# An antibody Fv against a PD1-like DNA-binding protein

The target was a predicted DNA-binding protein with a PD1-like DNA-binding motif, from Oscillospiraceae.

Target sequence: MPAIMNHKIGRLLAIRLGPGEDLLRGILESCQKYDFQNAALLSGIGSLKEVRIFNECLMSTTGEEIVYGYDQEPRAWGGRQGVMELCSVKGTVYTSPNGKSTHDLHVAFSNSAGTVLGGRLAEGSLVNLTAEIVIGELL

Starting Fv, with heavy and light chains each numbered sequentially: VH: QVQLQQSGAELVKPGASVKISCKASGYTSEFVFFNWVKQRPGKGLEWIGQILLLNGRTNYNGKFKGKATLTADKSSSTAYMQFSSLTSEDSAVYFCARSEPVGPSGFDYWGQGTTLTVSS VL: DIQMTQTTSSLSASLGDRVSISCRASQDVKKALNWYQQKPDGTVKLLIHYASKLHSGVPSRFSGSGFGTDYSLTITNLEQEDIATYFCQQDDSSPLTFGAGTKLEIK

A model of the two together, with the target as the first chain:
Amino acid sequence: MPAIMNHKIGRLLAIRLGPGEDLLRGILESCQKYDFQNAALLSGIGSLKEVRIFNECLMSTTGEEIVYGYDQEPRAWGGRQGVMELCSVKGTVYTSPNGKSTHDLHVAFSNSAGTVLGGRLAEGSLVNLTAEIVIGELL
Amino acid sequence: QVQLQQSGAELVKPGASVKISCKASGYTSEFVFFNWVKQRPGKGLEWIGQILLLNGRTNYNGKFKGKATLTADKSSSTAYMQFSSLTSEDSAVYFCARSEPVGPSGFDYWGQGTTLTVSS
Amino acid sequence: DIQMTQTTSSLSASLGDRVSISCRASQDVKKALNWYQQKPDGTVKLLIHYASKLHSGVPSRFSGSGFGTDYSLTITNLEQEDIATYFCQQDDSSPLTFGAGTKLEIK
């Protein structure tokens, strides 16, 4: 039997992150600023200059983050100037009982050759020009 | 590097109130918790509560709810803890400490501590 | 409330020794376990977070391990500056709680 949660959508929050901003922290900070205790990302697109993810299919033997960017391995993608398209960021955010922001956000991103990869979003994923994100409050 | 500067030692009488400050300087952010911790000799460390500088949201240890009031001034990156109806049980060293609102991170910066003495 | 137990209140060891300090939680804290050092002058510093992650600037002779309810801090090659009281702390659940501390002295 699936677990079912019946929510209403409350407020919508549209944010734009600028150059060098951390994608994950920007989303989480915006949710806290507007007191979104439980939220879903409805849309998220943009451009990134560095992507940090966890991906079980591509995880190193140490279990560390996989980093993509101009000067980064393991998949030296550095397309022209290391810029990647943020095709999607999706998932949920909530405030845990200890007051911290908790998330289950995943990204899909591509290089200039059109190769697409993805995984669970980690801190240190940096916006190139903009990231535009729509967040819905779950009530 | 972040530094937390607490206000100086306080000597007060029972029944009084006191307000202790904690100012962050250096590389600072509004998206941080300020935590308050009580240390009495032989009693170890007790977490009093936390306040998110960004929006003033608080989370208290139930043992200190009604005794301590946490506030913050975002523009000056300063957190405050106010006690009321002081007794000798409130004599202790009080620390402020910073923590991140996201991820598994401890209290990464601590103030120097403020000694509060409640005596007649 | 989650009770954090450090059964050893004090330790005495020699320079160069290896010591381990234990910390037990009354319930699973999911590796949300931190270690702090309090020097004799009262200053407090973070050593380890998330059970095993070394905080920036902390010497590599400090390490942490554990999961579930049982955690430990290990200090190798003890130095004079390691004279301090060591506290564990869980941050899985509110209220955040600390162990009673383990005082380390160097002979």
């Amino acid at each position: 039997m699936p677990a079912i949660m019946n929510h209403k959508i409350g407020r919508l929050l549209a944010i734009r992150l600028g150059p060098g901003e951390d994608l994950l922290r920007g989303i989480l900070e915006s949710c806290q600023k507007y007191d979104f205790q439980n939220a879903a990302l409805l849309s998220g697109i943009g451009s990134l200059k560095e992507v940090r993810i966890f991906n079980e299919c591509l995880m190193s033997t140490t279990g560390e983050e996989i980093v993509y960017g101009y000067d980064q391995e393991p998949r030296a993608w550095g397309g022209r100037q290391g810029v990647m398209e943020l095709c999607s960021v999706k998932g949920t955010v909530y405030t845990s009982p200890n007051g911290k922001s908790t998330h289950d956000l995943h990204v899909a991103f591509s290089n200039s050759a059109g190769t697409v990869l993805g995984g669970r979003l980690a801190e240190g994923s940096l916006v190139n020009l903009t990231a535009e994100i729509v967040i819905g409050e779950l009530l | 590097q972040v530094q937390l500067q607490q206000s100086g030692a306080e000597l007060v009488k029972p029944g009084a109130s006191v307000k202790i400050s904690c100012k962050a300087s250096g590389y600072t952010s509004e998206f941080v918790f300020f935590n308050w911790v009580k240390q009495r000799p032989g009693k170890g460390l007790e977490w009093i509560g936390q306040i998110l500088l960004l929006n003033g949201r608080t989370n208290y240890n139930g043992k200190f709810k009604g005794k301590a009031t946490l506030t913050a001034d975002k523009s000056s990156s300063t957190a405050y803890m106010q006690f009321s109806s002081l007794t000798s049980e409130d004599s202790a060293v009080y620390f402020c400490a910073r923590s991140e609102p996201v991820g598994p991170s401890g209290f990464d910066y601590w103030g120097q501590g403020t000694t509060l003495t409640v005596s007649s | 409330d989650i009770q954090m137990t450090q059964t050893t209140s004090s330790l005495s060891a020699s320079l160069g020794d290896r010591v381990s300090i234990s910390c037990r939680a009354s319930q699973d804290v999911k590796k949300a376990l931190n270690w702090y050092q309090q020097k004799p002058d009262g200053t407090v510093k973070l050593l380890i977070h998330y059970a095993s992650k070394l905080h920036s600037g902390v010497p590599s002779r400090f390490s942490g391990s554990g999961f579930g309810t049982d955690y430990s801090l290990t200090i190798t090659n003890l130095e004079q500056e390691d004279i301090a009281t060591y506290f564990c702390q869980q941050d899985d659940s509110s209220p955040l709680t600390f162990g009673a501390g383990t005082k380390l002295e160097i002979k």

All structures and binding outcomes described here were computed, and none was measured.

## Around target Gln32 and Asp35

The first mutant, heavy L54F+R57N, scored far below the starting design. In CDR-H2, Leu54 had rested against target Gln32 and Lys33, while Arg57 hydrogen-bonded to target Gln32. The mutant could not be placed reliably on the target, so the effects of a bulky ring and of a short, neutral replacement for arginine could not be separated.

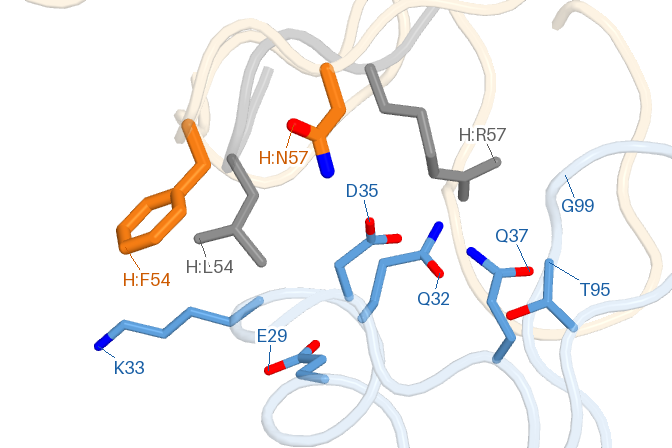
Heavy L54F+R57N near target Gln32, Lys33 and Asp35, with old side chains in gray, new ones in orange and target residues in blue. These views use one predicted model apiece and draw its polar contacts as dashes; only those that persist from model to model count as bonds in the text.

Heavy F31Y+P104D was predicted to weaken binding severely. Phe31 in CDR-H1 had lain across the target helix at Leu28, Glu29 and Gln32, whereas Pro104 in CDR-H3 only grazed target Lys100. An added hydroxyl or an altered loop shape might have been responsible, but again no dependable pose emerged, and the starting Fv remained the working design.

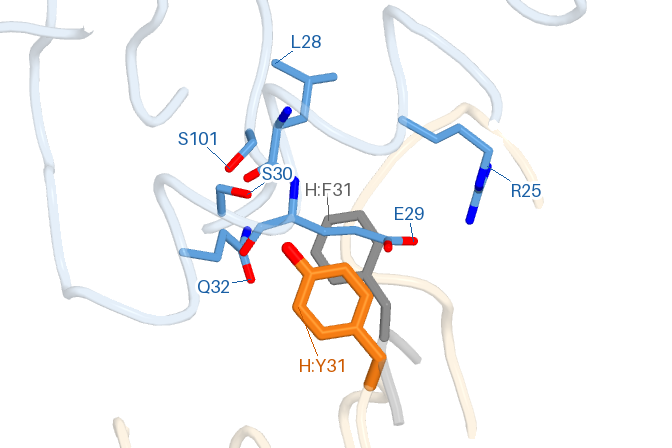
Heavy F31Y beside target Leu28, Glu29 and Gln32.

With heavy L52N+P101S, predicted binding was greatly improved. Leu52 had merely leaned on target Gln32, and Asn52 hydrogen-bonded to it. Heavy Ser101 kept the proline's main-chain bond to target Ser101 and also engaged target Gln32 through both backbone and side chain. Heavy Asn55 and Arg57 gave up their bonds to that glutamine, and heavy Phe31 left target Leu28. Surrounding the glutamine's amide with small polar partners probably explained the gain, though neither substitution could be credited alone. This became the working design.

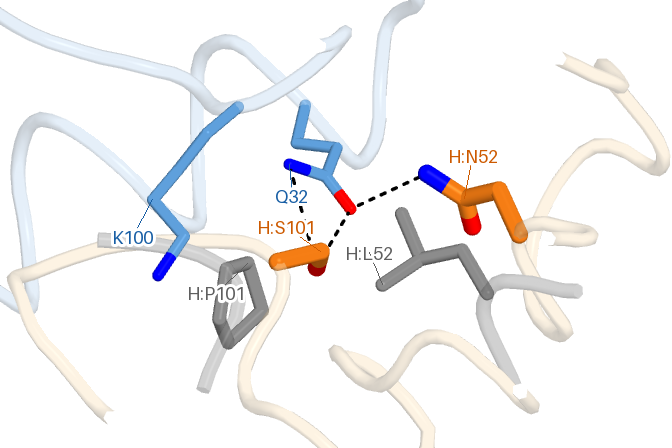
Heavy L52N+P101S with target Gln32 and Lys100.

Heavy F31N+P104Y scored below that design. Phe31 had covered target Glu29 and Gln32, but the smaller asparagine reached only Glu29. Tyr104 skimmed target Lys100 and lost the proline's faint touch on target Glu123. Heavy Leu54 gained contact with target Lys33, apparently too little to compensate, and the pair was dropped.

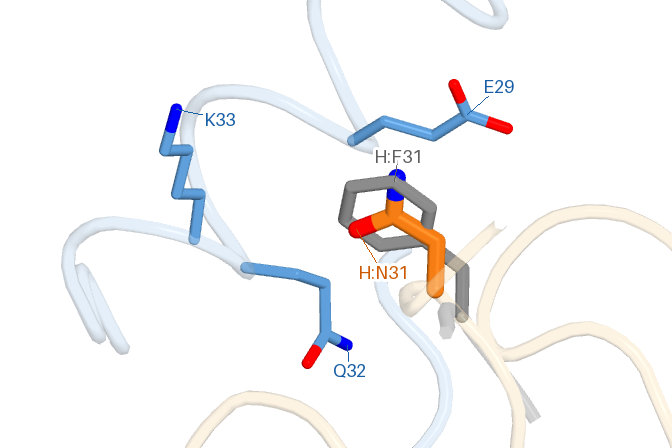
Heavy F31N near target Glu29, Gln32 and Lys33.

Heavy R57G+S101A was predicted to destabilize the complex badly and was discarded. In the working design, Arg57 formed a salt bridge with target Asp35 and lay against target Gln37, while heavy Ser101 bonded to target Gln32. The substitutions removed the charge and the hydroxyl together. Either could have mattered, and there was no trustworthy pose to inspect.

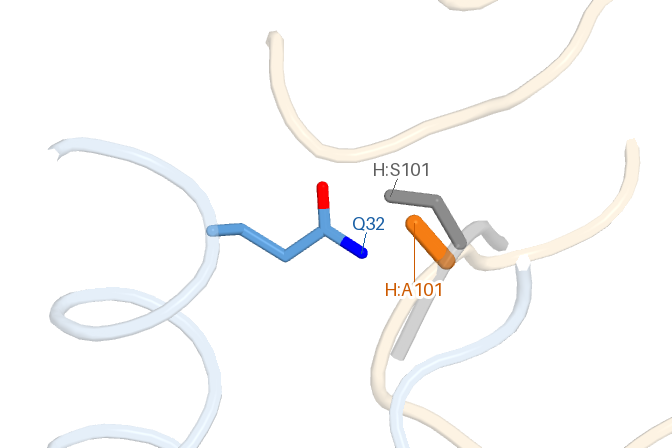
Heavy S101A beside target Gln32.

Predicted binding was improved by heavy L54Q+R57K, which became the working design. Lys57 preserved the salt bridge to target Asp35 while letting go of target Gln37. At heavy position 54, the contact shifted from target Gln32 to Lys33. A polar glutamine may have suited this charged edge better than leucine, but the contacts offered no clear explanation.

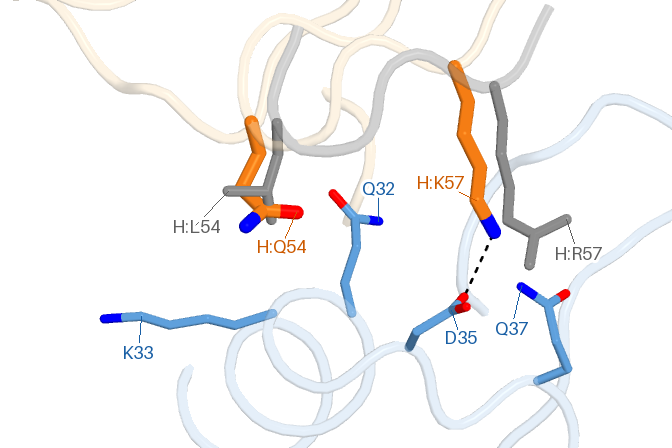
Heavy L54Q+R57K among target Gln32, Lys33, Asp35 and Gln37.

## The tip of CDR-H3

Heavy G103L was predicted to strengthen binding and was carried forward. Glycine had offered a backbone hydrogen bond to target Lys100. Leucine traded it for contact with target Leu24, Arg25, Leu28 and Glu123, a patch where leucines and the aliphatic stems of charged residues could accommodate a nonpolar group. Filling that space was the likely benefit. Heavy Val102 also reached target Gln32, and an unfavorable approach between heavy Glu100 and target Glu123 disappeared.

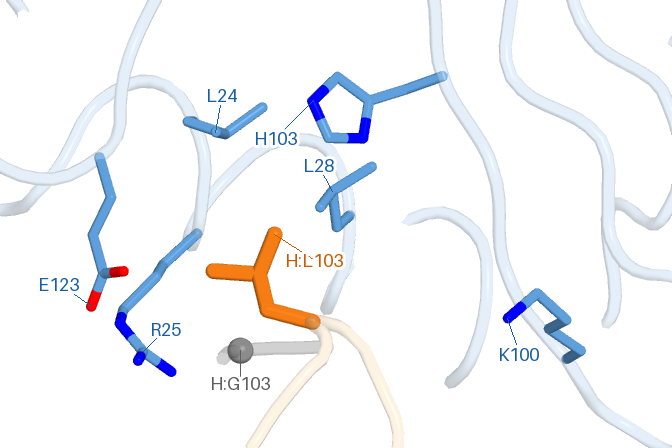
Heavy G103L with target Leu24, Arg25, Leu28 and Glu123.

Heavy L103N + light S94R scored far below the new working design. Asn103 hydrogen-bonded to target His103 and Glu123 but retained only Leu28 of the leucine's nonpolar contacts. Heavy Glu100 again approached the like-charged target Glu123, and heavy Phe31 lost target Lys33. Light Arg94 sat against target Asn98 as serine had. The new bonds probably did not repay the lost packing, although the arginine might have shared the blame.

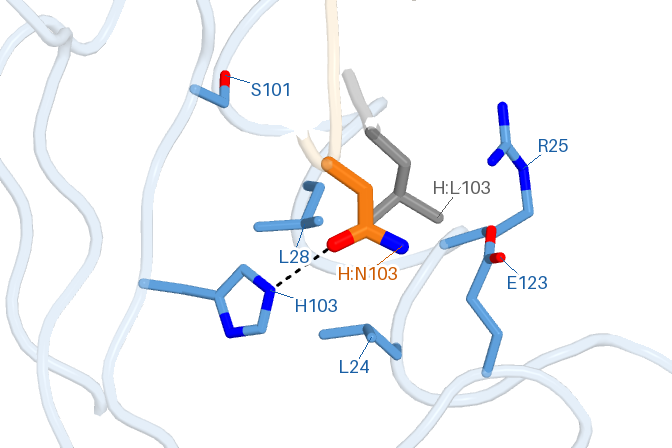
Heavy L103N near target Leu28, His103 and Glu123.

## The base of CDR-H3 and the side of CDR-H2

Predicted binding was essentially unchanged by heavy F107M. Neither phenylalanine nor methionine made sustained contact with the target from this CDR-H3 position, which fitted the neutral result. Heavy Gln54 registered a contact with target Lys33, but the working design kept Phe107.

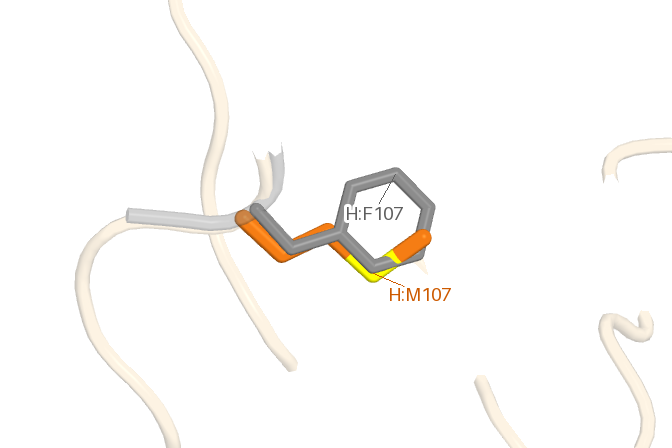
Heavy F107M, with no target residue close enough to be drawn.

Heavy N59Q scored about level with the working design. Asn59 had nestled against target Asn98 and bonded to its backbone; the longer glutamine bonded to the backbone of target Pro97 instead. Heavy Gln50 took over the bond to Asn98, and heavy Glu100 gained a backbone bond to target Lys100, while heavy Val102 left target Gln32. These exchanges seemed to cancel, and Asn59 stayed.

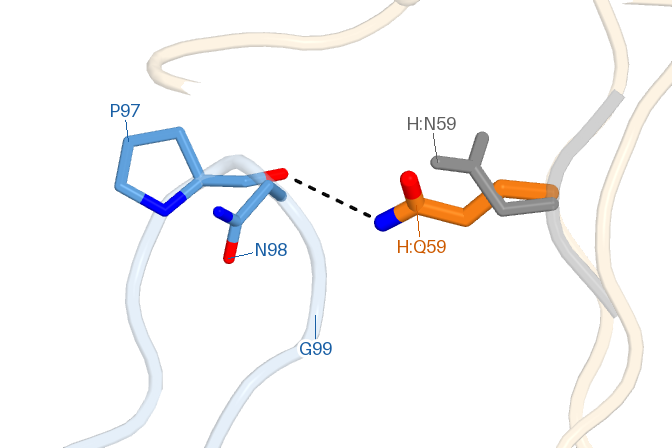
Heavy N59Q beside the target loop at Pro97 and Asn98.

Heavy K57R+L103Q was expected to hurt binding and was not kept. Arg57 maintained the salt bridge to target Asp35 and regained target Gln37. Gln103 hydrogen-bonded to target Glu123 but abandoned target Leu24, Arg25 and Leu28. As with asparagine, an amide looked a poor exchange for leucine's nonpolar surface, though neither amide was tested alone.

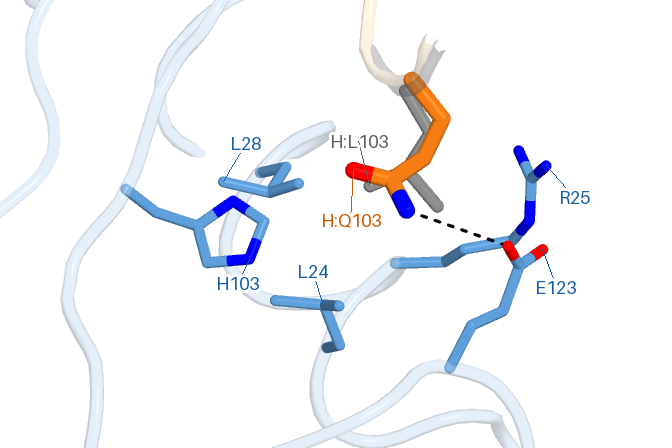
Heavy L103Q near target Leu24, Arg25, Leu28 and Glu123.

## Along the target helix

Predicted binding was sharply reduced by heavy F31L+E100G. Phe31 had spanned target Glu29, Gln32 and Lys33, whereas leucine touched only Glu29. Glycine erased the salt bridge from heavy Glu100 to target Arg25, and heavy Val102 lost target Gln32. Both substitutions plausibly contributed, and the working design stood.

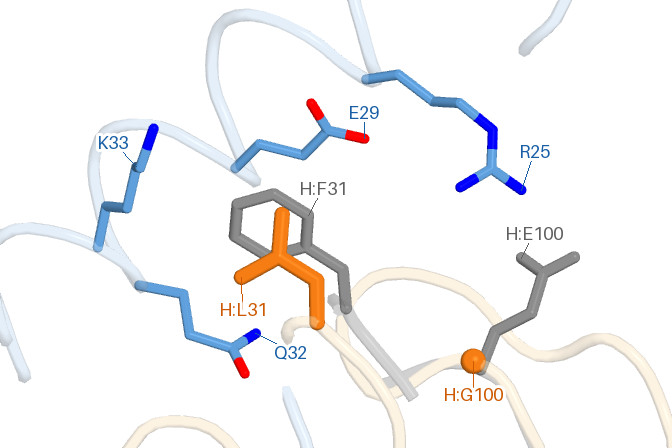
Heavy F31L+E100G along target Arg25, Glu29, Gln32 and Lys33.

Heavy S101R scored below the working design despite forming new contacts. Arginine still hydrogen-bonded to target Gln32, though without serine's backbone bond to it, and also bonded to the main chain of target Gly99 and Ser101. Heavy Phe33 reached target Asn98. However, heavy Asn52 lost target Gln32, and heavy Lys57 lost its salt bridge to target Asp35. The long side chain apparently disturbed its neighbors, so serine was retained.

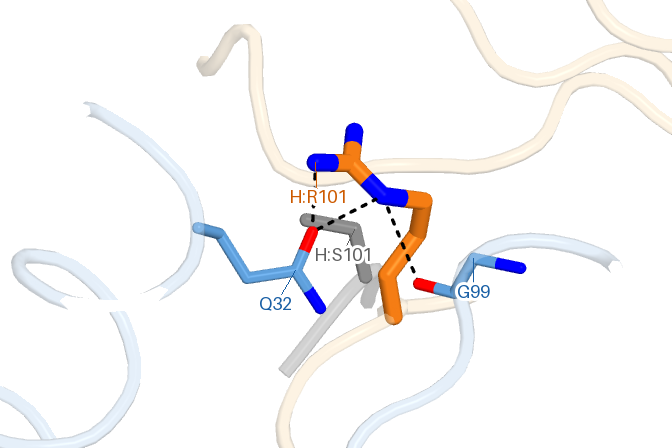
Heavy S101R with target Gln32 and Gly99.

Heavy N55L was predicted to make little difference. Asn55 had only brushed target Gln32, while leucine settled against target Gln32 and Asp35. Heavy Gln54 touched target Lys33, but heavy Leu103 slipped from target Leu24. Extra packing on this polar surface brought no evident net benefit, and the substitution was left out.

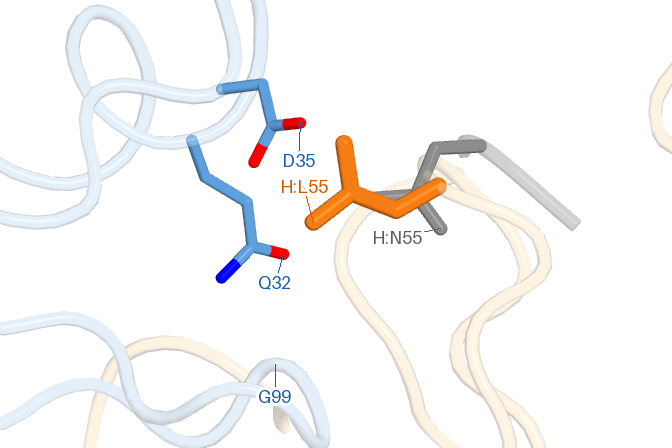
Heavy N55L near target Gln32 and Asp35.

Heavy F31V was predicted to weaken binding. Like asparagine and leucine before it, valine reached target Glu29 alone, leaving Gln32 and Lys33 uncovered. Heavy Gln54 moved in on both, hydrogen-bonding to Gln32, but heavy Ser101 lost its backbone bond to that glutamine. This single substitution gave the clearest evidence that the broad ring mattered, and Phe31 stayed.

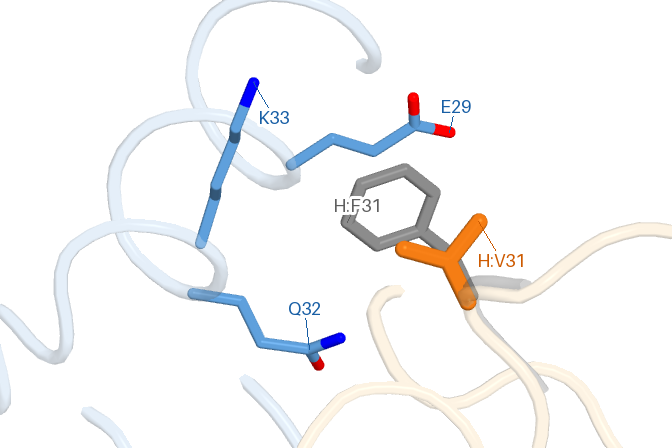
Heavy F31V against target Glu29, Gln32 and Lys33.

Heavy N52D + light S94N was expected to hurt binding and was set aside. Asp52 still hydrogen-bonded to target Gln32, but heavy Ser101 lost its backbone bond there. Light Asn94 made only glancing contact with target Asn98, where serine had fitted more closely. Aspartate cannot donate a side-chain hydrogen bond as asparagine can, which may have unsettled the network, though the light-chain substitution could also have been responsible.

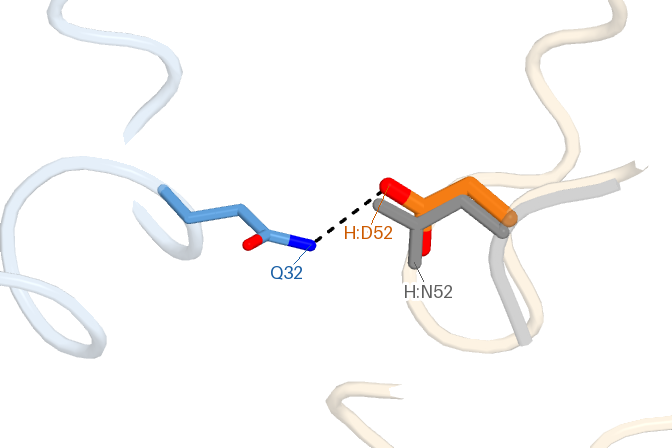
Heavy N52D beside target Gln32.

## What this target wants

The best design carried heavy L52N+L54Q+R57K+P101S+G103L. It scored far above the starting Fv, and its predicted interface was confident.

Final sequence: VH: QVQLQQSGAELVKPGASVKISCKASGYTSEFVFFNWVKQRPGKGLEWIGQINLQNGKTNYNGKFKGKATLTADKSSSTAYMQFSSLTSEDSAVYFCARSESVLPSGFDYWGQGTTLTVSS VL: DIQMTQTTSSLSASLGDRVSISCRASQDVKKALNWYQQKPDGTVKLLIHYASKLHSGVPSRFSGSGFGTDYSLTITNLEQEDIATYFCQQDDSSPLTFGAGTKLEIK

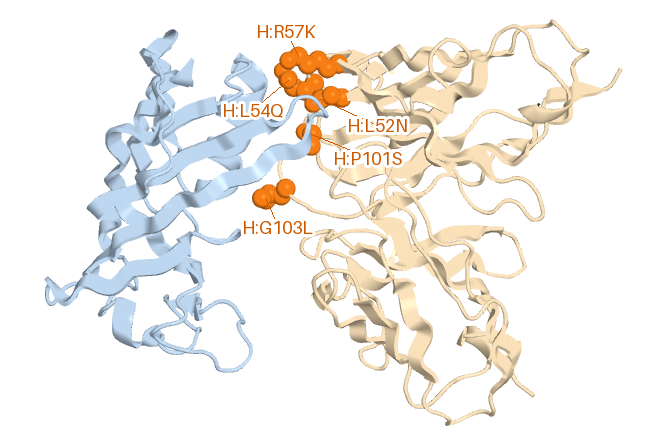
The whole final complex, with the target in pale blue, the binder in pale orange and side chains that differ from the start as orange spheres.

The predictions favored a binder centered on target Gln32, with small, neutral hydrogen-bonding partners at heavy positions 52 and 101. Along the same helix they favored phenylalanine at heavy 31, spanning target Glu29 to Lys33, and nonpolar side chains at heavy 102 and 103, especially a leucine reaching target Leu24 and Leu28.

Complementary charges flanked this center, with heavy Glu100 facing target Arg25 and heavy Lys57 facing target Asp35. Every mutant that removed either charge scored far lower, though each carried a second substitution. Heavy Phe33 and Asn59, with light Asp91 and Ser94, held the target segment from Asn98 to Lys100. The alternatives tried at heavy 55, 59 and 107 were tolerated without predicted gain.

The predictions argued against shrinking heavy Phe31 or putting a long, charged side chain at heavy 101 and, less directly, against an amide at heavy 103 or an acid at heavy 52. They did not favor new hydrogen bonds that came at the expense of nonpolar packing or of the network around target Gln32.